A nanobody against a PemK/MazF family toxin

We start with a nanobody of 115 residues, posed against a type II toxin-antitoxin system PemK/MazF family toxin with all three of its CDR loops in contact. The structures are models, so every effect on binding that we draw from them is a prediction, not a measurement.

Here is the target: MKGDIVFVRFPYTDMTNAKPRPALVLHEEKDEVVLAYISSRVPIVPTKTDVLVLRSDSFFEATGLKRDSVIKLSVLATLKKWFIEGLFGEADGTLRHEINTKLALCYRL

And here is the starting design: QLQLVESGGGLVQAGGSMRLSCAASRNIDRDRVGWHRQAPGKQRELVAKIVFDLTFYADSVKGRFTISRDNTKNTVYLQMNSLKVEDTAVYYCAALSVPNGRTYWGQGTQVTVSS

Backbone model:
Amino acid sequence: MKGDIVFVRFPYTDMTNAKPRPALVLHEEKDEVVLAYISSRVPIVPTKTDVLVLRSDSFFEATGLKRDSVIKLSVLATLKKWFIEGLFGEADGTLRHEINTKLALCYRL
Amino acid sequence: QLQLVESGGGLVQAGGSMRLSCAASRNIDRDRVGWHRQAPGKQRELVAKIVFDLTFYADSVKGRFTISRDNTKNTVYLQMNSLKVEDTAVYYCAALSVPNGRTYWGQGTQVTVSS
């Protein structure tokens, strides 16, 4: 689970827009996962908490994503595993290195 | 597109066992696969689902039903033990396709539990 890119149904208050979306698993508990959001809205100027995942990147294929994307390390959620709807792929060693570097920089106190 | 074909349904006495199969037209190892059932006059309900190695069950079937998959055959199973008359329904296989999020349904298989 850790480092996997999963398809997740995030709960919404109105439930009318509860379509699954990709997310990165950062941490796993018995019944829950900590996820970082993934968006296909790639910013022109990424923030320090953004990790780009572009179709041109060597690590893109392993992710199973189909579009240029951004992992938003500032947008985390803890959800029940019940909401996991599928597996896209995984962050490989190269992508994990970049993620870990930005996690250390962004959450250093 | 994804095609799903259920098999294994039929008539069984209460207390008996039955295994349903859901054969997929492609690899579904990454997809959520679920068994649903619809009894006459009732809404279709989720019975069990499997995502990778994670399994979930409706309270009404916990301890009696087991969902599993055989990745080499692109097939998901529902083992049903200790069957009750109230388990009588049409059972449907459904898969949520990664990456498009579209749900594909099989045609259904009738399970009838006689007392």

Residues are numbered sequentially along each chain, without an antibody numbering scheme. The binder's CDR1 lies along a strand of the toxin, where R30 and R32 make backbone-to-backbone hydrogen bonds with target L87 and E85, respectively. Target E85 also forms salt bridges with binder R32 and K49.

On one side of this pairing, binder K49 and F56 in CDR2 join framework L46 around the target's helical W82, while binder V51, F52 and L54 cover a patch that includes target M1, K81, I84 and L87. On the other, CDR3 brings L96, V98 and P99 onto the surface around target F7 and F88. Each trial makes one substitution in the binder and is compared with the reference, meaning the best design so far.

1. L96F, in CDR3, ranks far worse than the starting design. The leucine rests against target F7 and P20, whereas the phenylalanine variant cannot be placed on the toxin with confidence. Both side chains are hydrophobic, so the likely difficulty is shape: a broad, rigid ring may not fit where a leucine does.

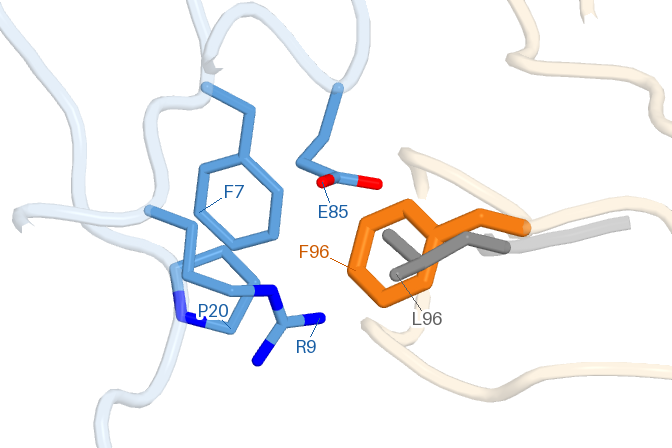
L96F, with the old side chain in gray, the new one in orange, and target F7, R9, P20 and E85 in blue. These views use one predicted model apiece and draw its polar contacts as dashes; only those that persist from model to model count as bonds in the text.

2. I28V, in CDR1, comes out ahead in the prediction. Neither isoleucine nor the slightly smaller valine keeps a steady contact with the toxin. Elsewhere, binder L96 gains packing against target E85, so the benefit may come indirectly, through the way the loops settle. We carry V28 forward in the new reference.

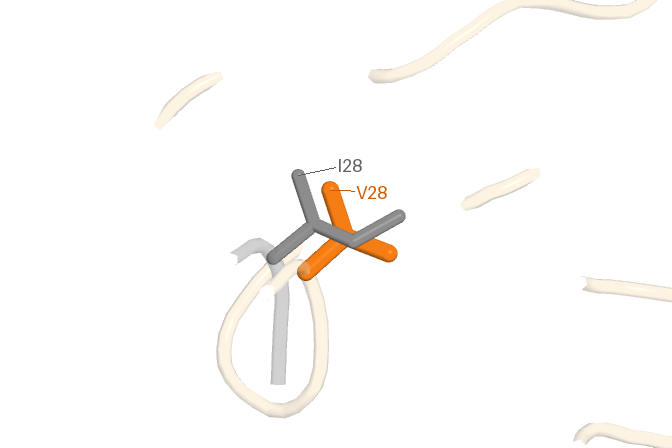
I28V, with no target residue near enough to be drawn.

3. G101N, in CDR3, is predicted to weaken binding greatly. The glycine only grazes target F7, yet with asparagine there is no reliable bound arrangement. Glycine allows tight turns and takes up very little room, and either property could matter to this loop. We keep G101.

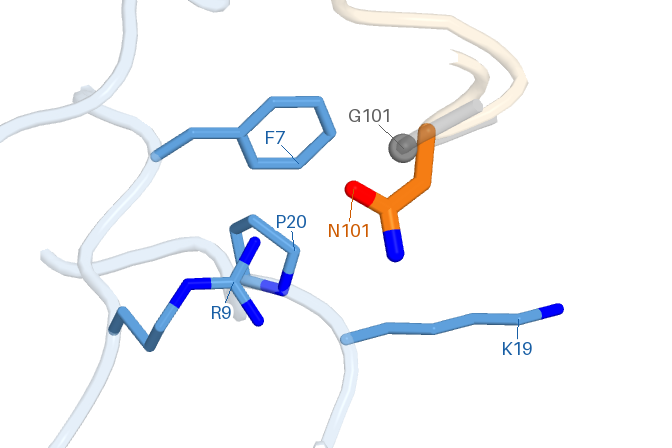
G101N, shown with target F7, R9, K19 and P20.

4. With L54T, in CDR2, predicted affinity is much lower. The leucine lies against target M1 and K81, both of which offer nonpolar surface, since even lysine has a hydrocarbon stem beneath its charge. Threonine is shorter and more polar and may cover that surface poorly, though its pose is too uncertain to tell us.

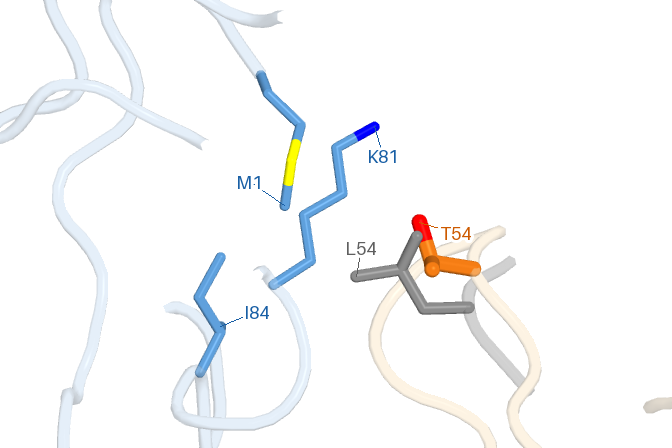
L54T beside target M1, K81 and I84.

5. S97I, in CDR3, ranks better than the reference. Serine and isoleucine alike make only glancing contact with target F7. The differences lie elsewhere: binder L54 picks up target I84, and binder L96 lets go of target E85. A beta-branched residue might steady the loop, but the contacts do not settle the cause. The reference now carries I28V/S97I.

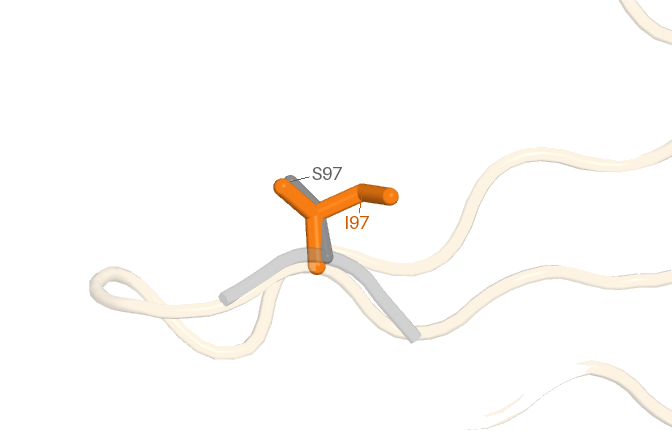
S97I, with no target residue within drawing distance.

6. P99E, also in CDR3, comes out behind in the prediction. Proline sits against target K66 and F88, while glutamate loses F88 and scarcely reaches K66. We might expect an acid beside a lysine to form a salt bridge, but none appears. Binder L96 regains target E85, apparently too little to offset the loss of proline's packing and rigidity.

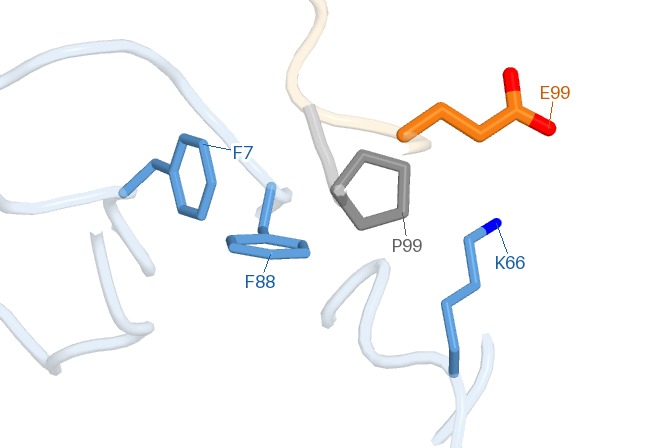
P99E with target F7, K66 and F88.

7. For V98Y, in CDR3, the prediction is far weaker binding. In the reference, this valine nestles among target F7, G86, L87 and F88, all strand residues. The tyrosine variant finds no convincing placement, which suggests that a large phenol ring cannot be accommodated so close to the strands. Valine stays.

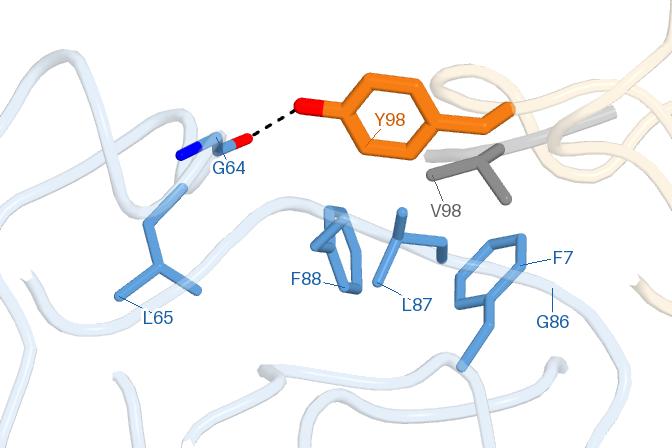
V98Y among target residues including F7, G86, L87 and F88.

8. R30Q, in CDR1, ranks far below the reference. The arginine pairs its backbone with target L87, leans on that residue, and hydrogen bonds to the backbone of target F88. Glutamine could in principle make the same backbone pairing, yet the modelled complex becomes unreliable. We can infer that arginine's reach or charged tip contributes something more.

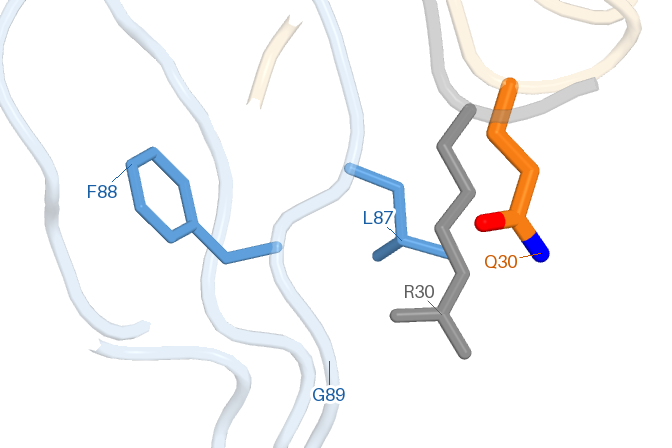
R30Q alongside target L87, F88 and G89.

9. L54V, in CDR2, lowers predicted affinity sharply. The reference leucine touches target M1, K81 and I84, and with valine no trustworthy pose emerges. Since valine is nonpolar, polarity alone cannot explain both this result and that of L54T. Both replacements are shorter and branch close to the backbone, which points to leucine's length and shape.

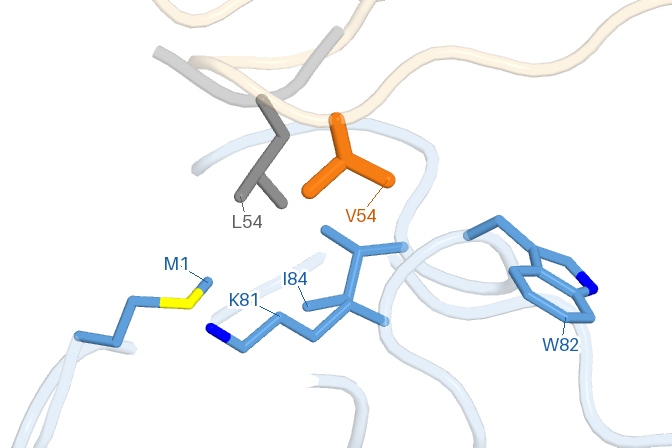
L54V near target M1, K81, W82 and I84.

10. F56A, in CDR2, falls far behind in the prediction. The phenylalanine ring lies against the helical residues K81 and W82 of the target. Alanine leaves only a methyl group, and the nanobody's position becomes uncertain. The ring probably supplies an important part of the packing on this helix.

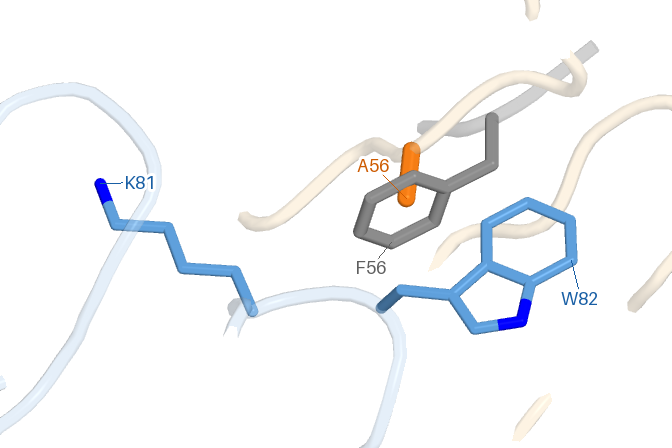
F56A facing target K81 and W82.

11. D31N, in CDR1, is predicted to weaken binding by a wide margin. Both aspartate and asparagine merely brush target E85. However, binder K49 loses its salt bridge to that glutamate, and binder L54 loses target I84. The aspartate's charge may help organize the binder's own loops, although its direct contact with the toxin does not explain so large an effect.

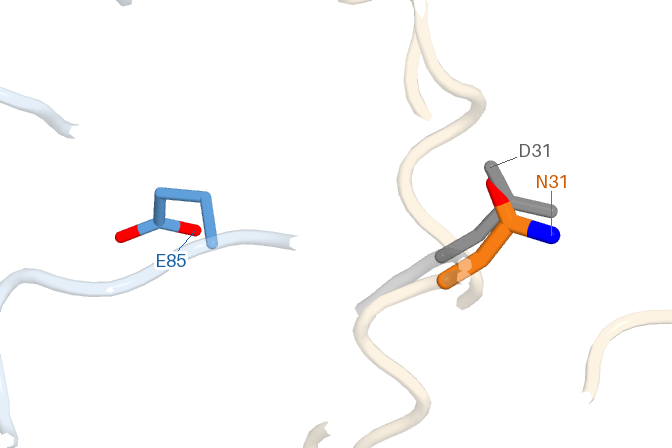
D31N next to target E85.

12. R32N, in CDR1, ranks about level with the reference. Asparagine preserves the backbone pairing and packing with target E85, and replaces arginine's salt bridge with a hydrogen bond. Binder K49 loses its salt bridge to E85 too, so that loss alone is unlikely to explain D31N. A neutral polar partner seems adequate here, but with no gain, we retain R32.

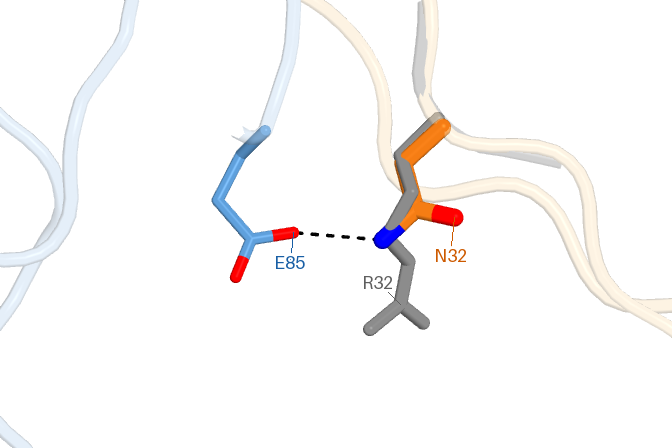
R32N and the neighboring target residue E85.

13. With V98W, in CDR3, the design ranks much worse. Valine's close fit against target F7 and the stretch from G86 to F88 gives way to a complex that cannot be modelled with confidence. Tryptophan and tyrosine now tell the same story, and the simplest reading is that this site has too little room for a large aromatic group.

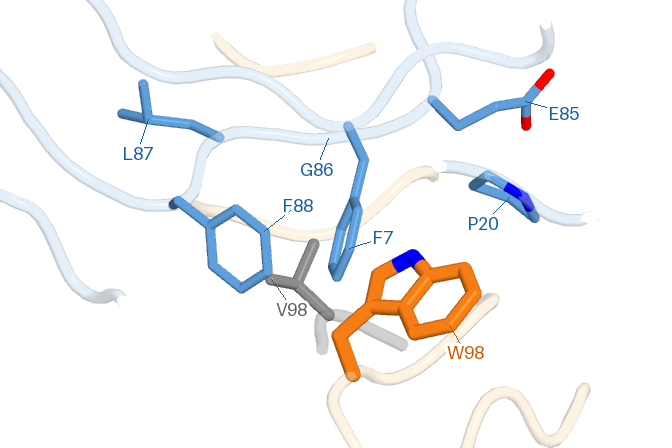
V98W amid target residues including F7, G86, L87 and F88.

14. L96F, this time on the I28V/S97I reference, again comes out far behind in the prediction. Here the CDR3 leucine packs against target F7 alone, and phenylalanine once more leaves the binding geometry unresolved. The substitutions we have carried forward, including the one immediately next door, do not appear to make room for the ring.

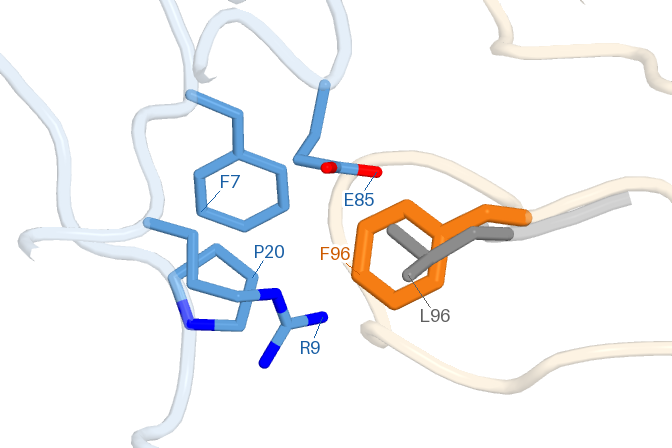
L96F in the vicinity of target F7, R9, P20 and E85.

15. Predicted affinity is lower with F56H, in CDR2. Histidine still lies against target W82 and adds a hydrogen bond to its backbone, but gives up phenylalanine's contact with target K81. The penalty is smaller than with alanine, suggesting that a polar ring does part of the job, while the larger nonpolar ring serves both target residues.

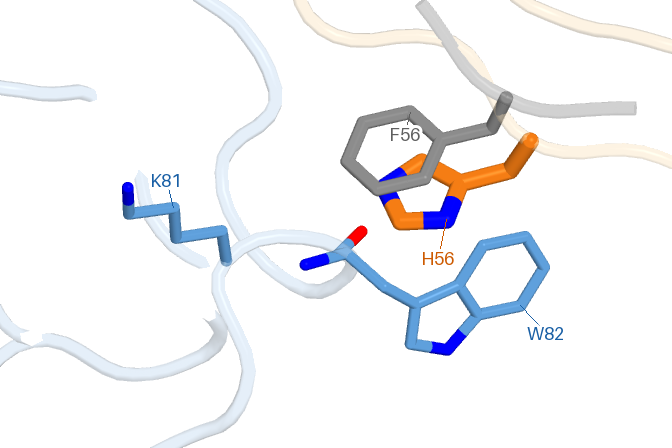
F56H opposite target K81 and W82.

16. F52I, in CDR2, is predicted to strengthen binding. In the reference, phenylalanine reaches target M1, I84 and L87. Isoleucine keeps only L87, and binder L54 also loses target I84. A compact aliphatic side chain may sit more comfortably against L87, but the shrinking set of contacts does not itself explain the gain. I52 joins the reference.

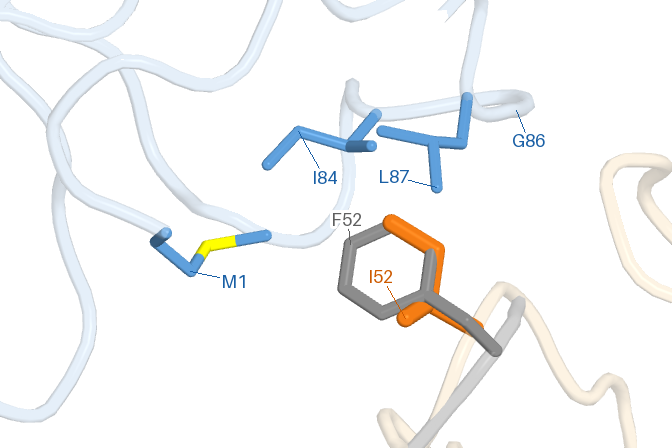
F52I with target M1, I84, G86 and L87.

17. R32T, in CDR1, ranks worse than this reference. Threonine keeps the backbone pairing with target E85, makes further hydrogen bonds to it, and removes a positive charge from beside target R9. It also gives up arginine's salt bridge and packing with E85. Asparagine kept that packing and held level on the earlier reference, so lost packing is a likelier explanation than lost charge alone.

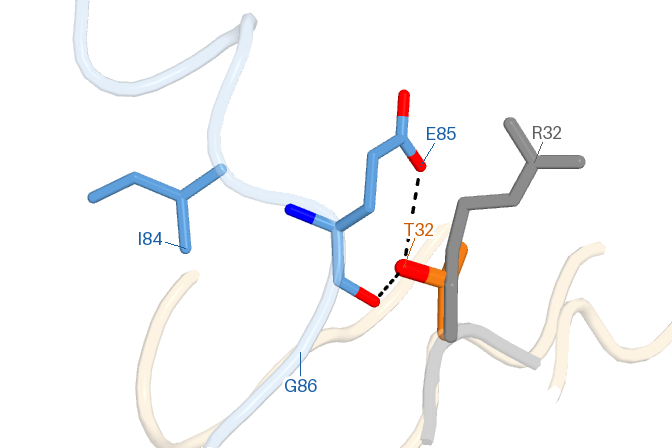
R32T beside target I84, E85 and G86.

The best design overall is I28V/S97I/F52I. It ranks far better than the starting design, and its interface is predicted with confidence.

Here is its sequence: QLQLVESGGGLVQAGGSMRLSCAASRNVDRDRVGWHRQAPGKQRELVAKIVIDLTFYADSVKGRFTISRDNTKNTVYLQMNSLKVEDTAVYYCAALIVPNGRTYWGQGTQVTVSS

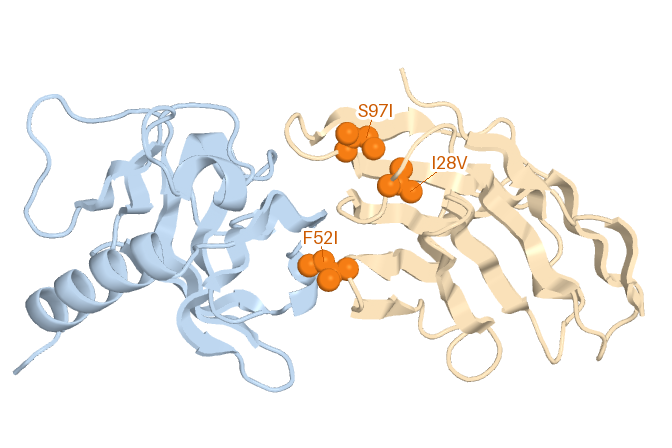
The whole final complex, with the target in pale blue, the binder in pale orange, and the side chains changed by I28V/S97I/F52I as orange spheres.

So what does this target want from a binder? Along the toxin's strand from E85 to F88, the predictions favor backbone pairing supported by suitable side chains. That means arginine over glutamine at binder position 30, and at position 32 a residue that both packs against target E85 and offers it a polar partner, as arginine and asparagine do.

At the toxin's helix, they favor phenylalanine at binder position 56, spanning target K81 and W82, and the full length of leucine at position 54. Binder L46, K49 and V51 complete this side of the modelled interface, though no trial tests them. Around target F7 and F88, the preference is for modestly sized nonpolar residues, namely binder L96, V98 and P99.

The predictions also favor isoleucine at binder position 52, against target L87, and several binder residues with little or no direct contact: V28, D31, I97 and G101. What they advise against is aromatic bulk at binder positions 96 and 98, short branched residues at 54, a smaller or more polar side chain at 56, threonine at 32, glutamate at 99, and asparagine at 31 or 101. Where a substitution trades packing for a new hydrogen bond, as F56H and R32T do, the predictions prefer the packing.